Designing a minibinder against an ACT domain

The target is an ACT domain-containing protein from Candidatus Verstraetearchaeota, and the binder is a 93-residue miniprotein. All structures and outcomes here come from a structural model: they are plausible predictions that no experiment has checked.

Target sequence: MHFLDNGLWHLVEDVADKYVVIIAIGPDRSGLIAEITSVIADFGCNIEDMDQVVMHGIFILSLLVNISPDVSVLEKMRTKLQYRCHELGLEVTFYYAGTK

Starting design: MKKLYVFIESLKNFESILKELEKHLSPDAEVRIKEAPNGNILALIDLPDTGRGLIFFISAKTKTARFLGIVKIKNYDIYEKVFIESLKEEGLL

Co-folded model of the target and the binder:
């Protein structure tokens, strides 16, 4: 990270979106999307894409979540969502690049 | 997708995994790959007529595939970037 003298640094930081991809997989049952999305909504993150597939009784959810307003909420969201997904019988995985 | 997963795991030659998948998909199915210098692969395999793809991480060392999820193909550029960056941070790509 470096500082720019003309203030362009602020604009570059504001344009560079940070995303997390969240994949939840497990036995299908009613209400799974609502349970998962309500947790994410509590952290104020924008869900920019969402797709649900059920294959042979297995629920698979793919979420593209924009965390750019406050990347620091990611770890709290991850912890709460991991706990909730465990209660629902779902395995959840997070993909993001949080360094540098 | 149990048969596809078992088929991937039975292959001894990592390069041939993707070619064998193409034989079992429709003639119009596409496979997209990104190979890292360490030989590991991120792959998208088209689900015919769905607009979606199956995403796999393939380990050169263990000759196994890990299913990562299903995504809309039209958005794959964004998903691929996030998958690659995340897997690089873990030392897998």
């Amino acid at each position: 990270m470096h500082f720019l003298d003309n203030g362009l640094w602020h604009l570059v930081e504001d344009v560079a979106d940070k995303y997390v991809v969240i994949i939840a997989i497990g036995p299908d049952r009613s209400g799974l999307i609502a349970e998962i999305t309500s947790v994410i909504a509590d952290f104020g993150c924008n869900i920019e894409d969402m797709d649900q597939v059920v294959m042979h009784g297995i629920f698979i959810l793919s979420l593209l979540v924009n965390i750019s307003p406050d990347v620091s909420v990611l770890e709290k969201m991850r912890t709460k969502l991991q706990y909730r997904c465990h209660e629902l019988g779902l395995e959840v995985t997070f993909y993001y690049a949080g360094t540098k | 997708m149990k048969k596809l997963y078992v088929f991937i795991e039975s292959l001894k030659n990592f390069e041939s995994i993707l070619k064998e998948l193409e034989k079992h998909l429709s003639p119009d199915a596409e496979v997209r790959i990104k190979e890292a210098p360490n030989g590991n692969i991120l792959a998208l395999i088209d689900l015919p007529d769905t607009g979606r793809g199956l995403i796999f991480f393939i380990s050169a060392k263990t000759k196994t595939a890990r299913f990562l999820g299903i995504v809309k193909i039209k958005n794959y550029d964004i998903y691929e970037k996030v998958f690659i960056e995340s897997l690089k941070e873990e030392g897998l790509l």

The binder lies against the target's strands, mainly through its own strand 4 and helix 3. On strand 4, F67 touches target I25 and I60, and I70 makes a backbone hydrogen bond to target S62. Helix 3 covers target V21, L64 and Y95, while binder R52 and K72 pair with target D51 and D49. Each mutant is built from, and compared with, the best design so far, called the incumbent.

What happens with F67->Y and K72->W together? Binder F67 rests on target I25 and I60, while K72 forms a salt bridge with target D49 and lies against D51.

Result: The mutant is a far poorer predicted binder, with no reliable placement on the target. Losing a charge pair and putting a hydroxyl among hydrocarbons could each be costly.

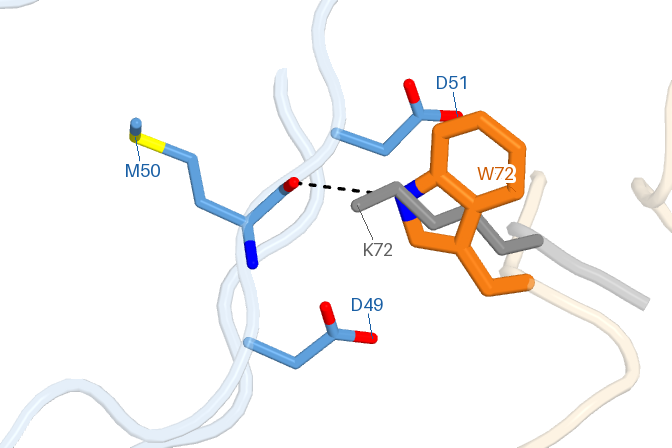
K72->W near target D49, M50 and D51, with the old side chain gray, the new one orange and target residues blue. The close-ups each come from a single predicted structure, whose polar contacts are dashed; the text counts only contacts that most of the models share.

How do M1->F and L68->P fare? Binder M1, in a loop, touches target M55, and L68, on strand 4, touches target Y95.

Result: The predicted effect is strongly negative, and the model cannot settle on a bound arrangement. Proline lacks a backbone NH and may distort the strand, though its effect is not isolated.

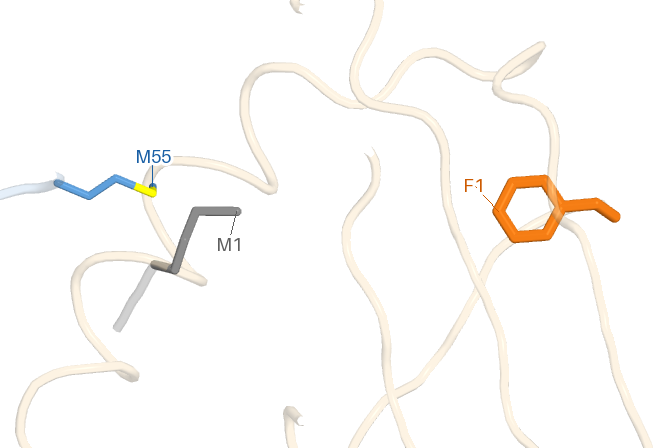
M1->F beside target M55, with the mutant overlaid on the earlier design's pose.

What about L68->V with G69->F? On strand 4, L68 meets target Y95, and G69 only grazes target I23.

Result: The pair is predicted to diminish binding sharply. V68 still reaches Y95 and F69 lies against target S62, but the binder shifts. A ring may be too bulky for the space a glycine occupied.

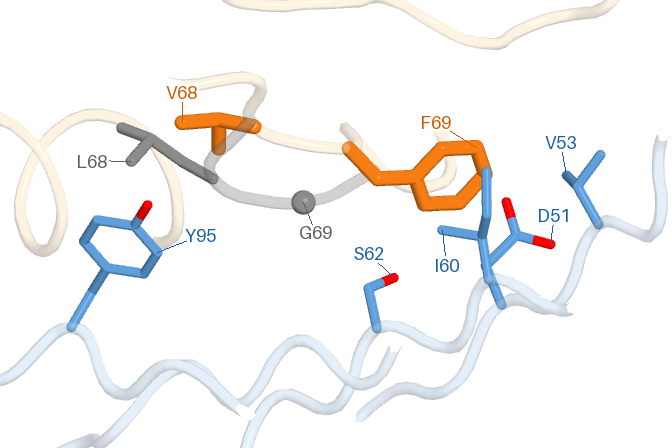
G69->F and L68->V with target D51, V53, I60, S62 and Y95, the old binder overlaid on the new pose.

What does Y79->S do? This helix 3 tyrosine sits on target V21 and L64 and hydrogen-bonds to target D49.

Result: This single mutation gives a much poorer predicted binder. S79 hardly reaches V21 or L64 and loses the hydrogen bond, and new contacts from binder K72 and N75 to D49 do not compensate. Tyrosine's ring apparently both covers the hydrophobic patch and carries the hydroxyl out to the acid.

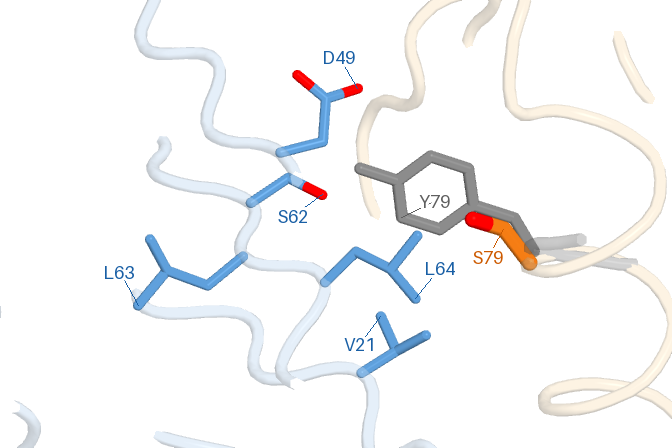
Y79->S with target V21, D49, S62, L63 and L64.

Now take R66->K and V71->A, both on strand 4. R66 has no stable contact with the target, and V71 just brushes target S62. What follows?

Result: The predicted effect is negative. K66 likewise has no stable partner, and A71 only grazes target D51, so the contacts explain little. Alanine's weaker preference for strands is one possibility.

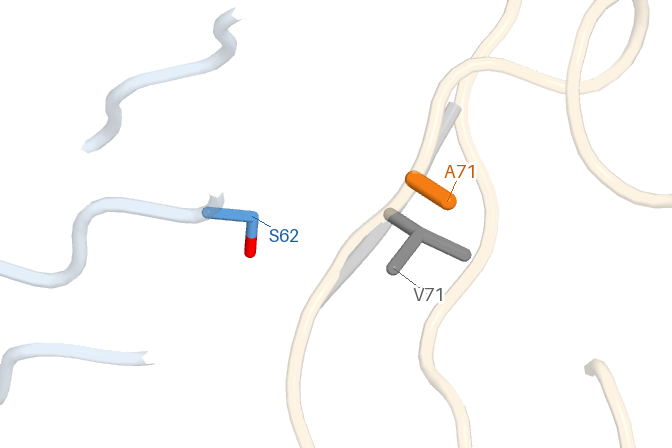
V71->A near target S62.

How does the design respond to R52->H and F83->Y? R52, on strand 3, touches target V53 and D51, forming a salt bridge with the latter. F83, on helix 3, rests on target V21 and Y95.

Result: Predicted binding falls steeply. Y83 keeps both partners, but H52 makes only a hydrogen bond to D51, which also gains a backbone hydrogen bond with binder K72. The lost charge pair or the added hydroxyl could be responsible.

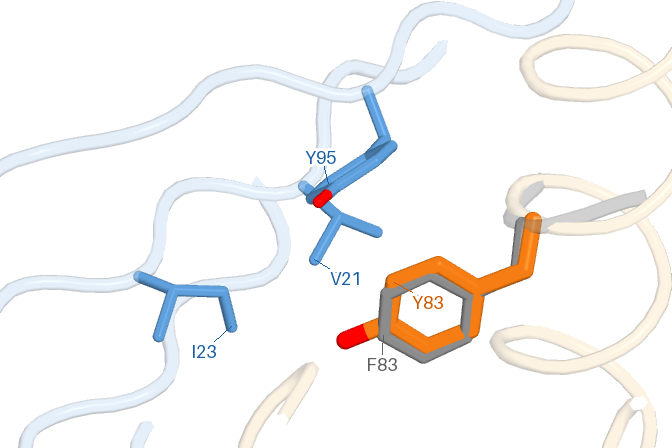
F83->Y with target V21, I23 and Y95.

What if F83->V is made alone, changing the ring that lies on target V21 and Y95?

Result: The mutant is a far poorer predicted binder, and no dependable complex emerges. Valine is probably too short to fill this space.

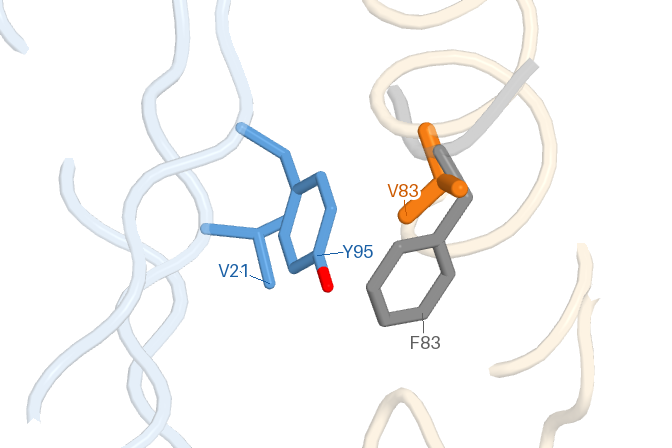
F83->V with target V21 and Y95.

And F83->L with S86->R? Along helix 3 from F83's site on target V21 and Y95, S86 touches target Y95 and Y96 and hydrogen-bonds to the Y96 backbone.

Result: The predicted effect is again strongly negative, with the binder's position uncertain. Leucine may fit poorly, or arginine may crowd a spot suited to serine.

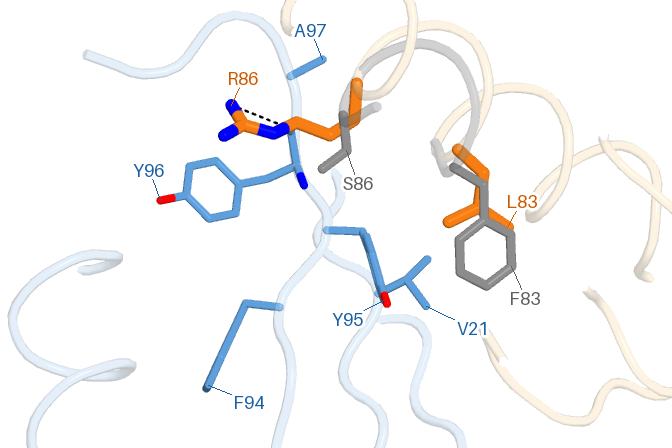
S86->R and F83->L with target V21, F94, Y95, Y96 and A97.

What comes of F67->A and K72->Y? These replace the ring on target I25 and I60 and the lysine paired with target D49.

Result: They are predicted to diminish binding greatly, leaving no trustworthy pose. Alanine gives up hydrophobic bulk and tyrosine gives up the charge. Since positions 67 and 72 again change together, their shares remain unknown.

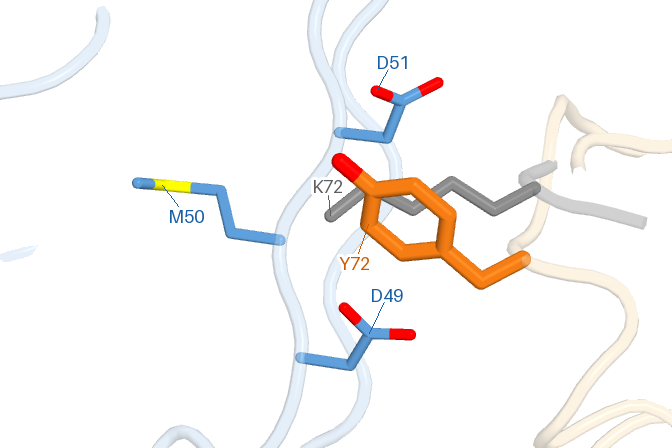
K72->Y with target D49, M50 and D51.

How about V82->I with F83->M? These helix 3 neighbours both contact target V21 and Y95.

Result: The mutant is a better predicted binder and becomes the incumbent. I82 keeps both partners, M83 keeps Y95, and binder L87 now reaches Y95 too. A larger residue at 82 beside a long, flexible one at 83 may fit the patch more snugly, but neither can be credited alone.

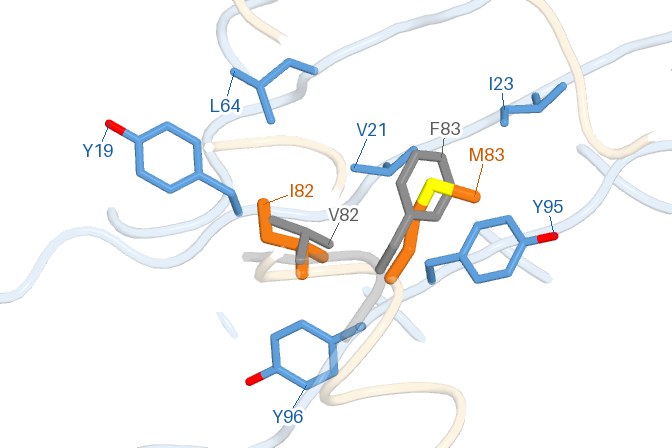
V82->I and F83->M with target Y19, V21, I23, L64, Y95 and Y96.

What does E20->Y do on helix 2? In the incumbent, E20 lies against target M55 and hydrogen-bonds to target H56.

Result: It is predicted to boost binding and is carried forward. Y20 gives up the hydrogen bond but covers target V53 and M55. Binder S16 and I17 also come onto M55, and N13 onto target I58. A broad ring probably suits this nonpolar surface better than a carboxylate does.

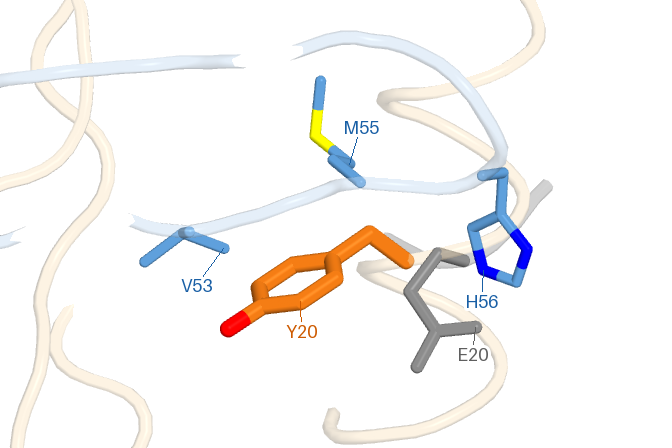
E20->Y with target V53, M55 and H56.

What changes with S16->T and E85->Q? S16, on helix 2, touches target M55 and hydrogen-bonds to the backbone of target H56. E85, on helix 3, now only skims target A97.

Result: The predicted effect is about neutral, so the incumbent stays. T16 contacts M55, H56 and I58 without the hydrogen bond, and Q85 rests on A97. Added packing may simply offset the lost bond.

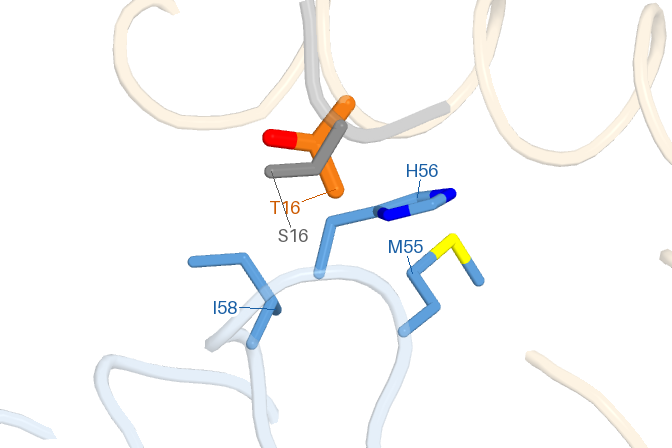
S16->T with target M55, H56 and I58.

And E85->I alone, at that same light contact with target A97?

Result: Predicted binding is essentially unchanged, and the mutation is not kept. I85 settles on A97. Elsewhere contacts are traded: binder I70 gains target M55 while I17 loses it, and E89 leaves A97. Position 85 seems tolerant.

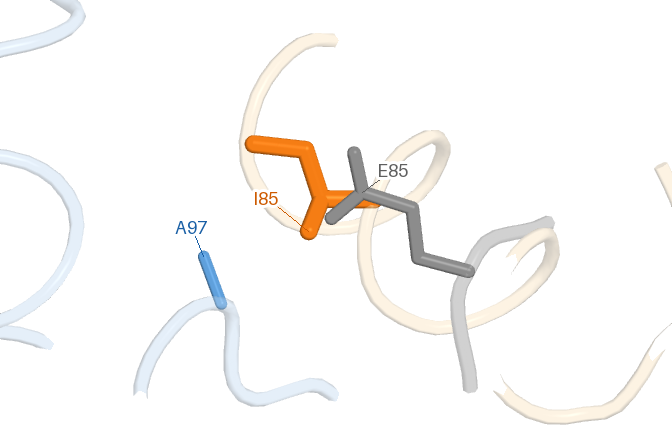
E85->I beside target A97.

What would L68->F do? In the incumbent, this strand 4 leucine makes only glancing contact with target I23, I25 and Y95.

Result: The mutant is a poorer predicted binder. F68 lies on Y95, but binder L87 loses its contact there, and the packing around target M55 rearranges. The ring may be displacing a useful neighbour.

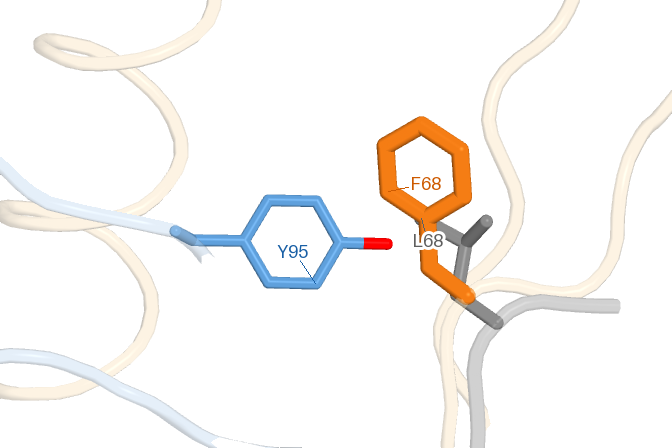
L68->F beside target Y95.

How do S10->N and F14->H fare? S10 is on helix 1 and F14 in a loop, and neither has a lasting contact with the target.

Result: The predicted effect is positive, and both enter the incumbent. Neither new residue holds a contact either. Binder L54 and I70 gain target M55 as I17 loses it, and Y79 gains target L63. The benefit may be indirect; the same M55 changes accompanied L68->F, so they do not explain it.

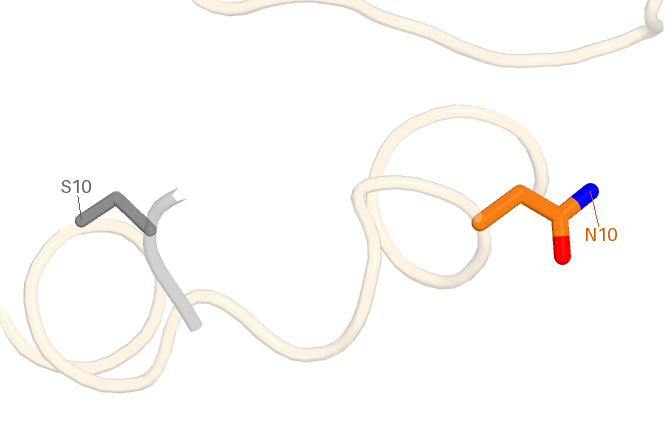
S10->N, with the old binder overlaid on the new pose and no target residue near enough to draw.

What of Y20->H with L87->Y? Binder Y20 covers target V53 and M55, and L87, on helix 3, touches target Y95.

Result: The pair is predicted to diminish binding severely. Y87 still meets Y95, but H20 has no stable contact, and binder S16 and K19 let go of target H56. Helix 2 appears to loosen without its tyrosine, though Y87 may contribute.

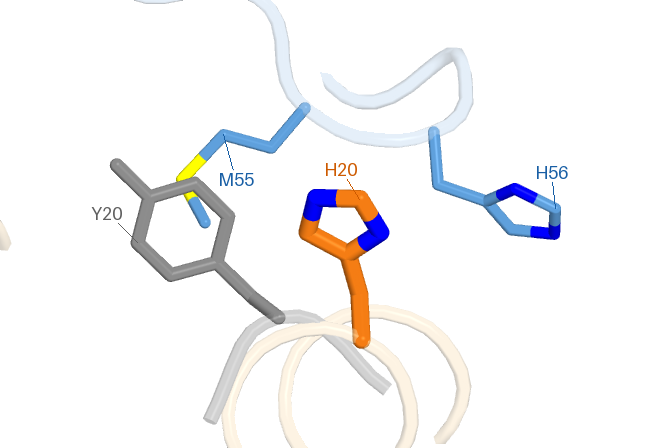
Y20->H with target M55 and H56, the old binder overlaid on the new pose.

What happens with R52->N and I82->Y? R52 holds the salt bridge to target D51 and touches V53, while I82 sits on target V21 and Y95.

Result: This is a much poorer predicted binder. N52 scarcely reaches either partner, and Y82 keeps V21 but swaps Y95 for target Y19. Binder K12 gains a salt bridge with target E91, while L54 and I70 leave M55. As with R52->H, the lost charge is a suspect, but the larger residue at 82 could also matter.

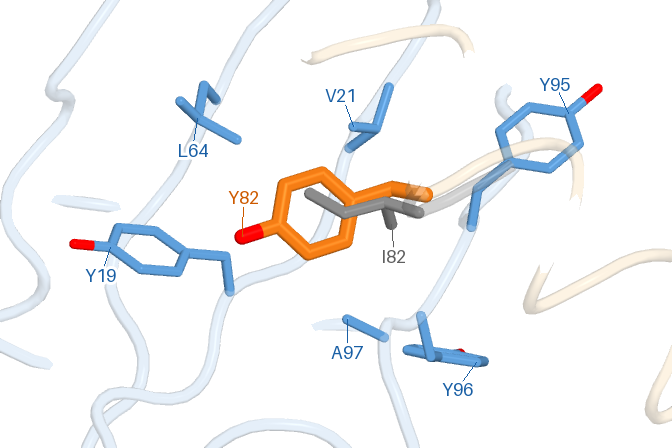
I82->Y with target Y19, V21, L64, Y95, Y96 and A97.

The best design overall carries S10->N, F14->H, E20->Y, V82->I and F83->M. It is a far better predicted binder than the start, with a confidently modelled interface.

Final design: MKKLYVFIENLKNHESILKYLEKHLSPDAEVRIKEAPNGNILALIDLPDTGRGLIFFISAKTKTARFLGIVKIKNYDIYEKIMIESLKEEGLL

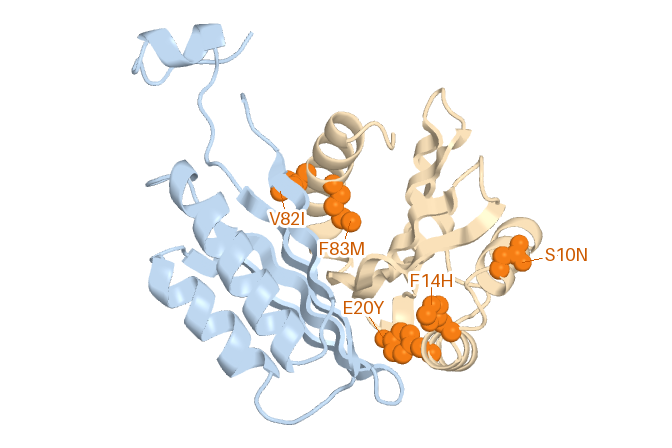
The final complex, target pale blue and binder pale orange, with side chains that differ from the start as orange spheres.

So what does this target want? The predictions favor hydrophobic cover for its strands: binder Y79, I82, M83 and L87 over target V21, L64 and Y95, Y20 over V53 and M55, and F67 over I25 and I60, with I70 keeping its backbone hydrogen bond to S62. They also favor partners for the target's acids: Y79's hydroxyl and K72 for D49, and R52 for D51. Single mutations support tyrosine at 20 and 79 and adequate length at 83; the case for R52, F67 and K72 rests on paired changes.

The predictions argue against short side chains at 79 and 83 and phenylalanine at 68 and, less directly, against proline at 68, bulk at 69 or 86, and removing the positive charges at 52 and 72. Position 85 tolerates change, and extra contact there brings no predicted gain.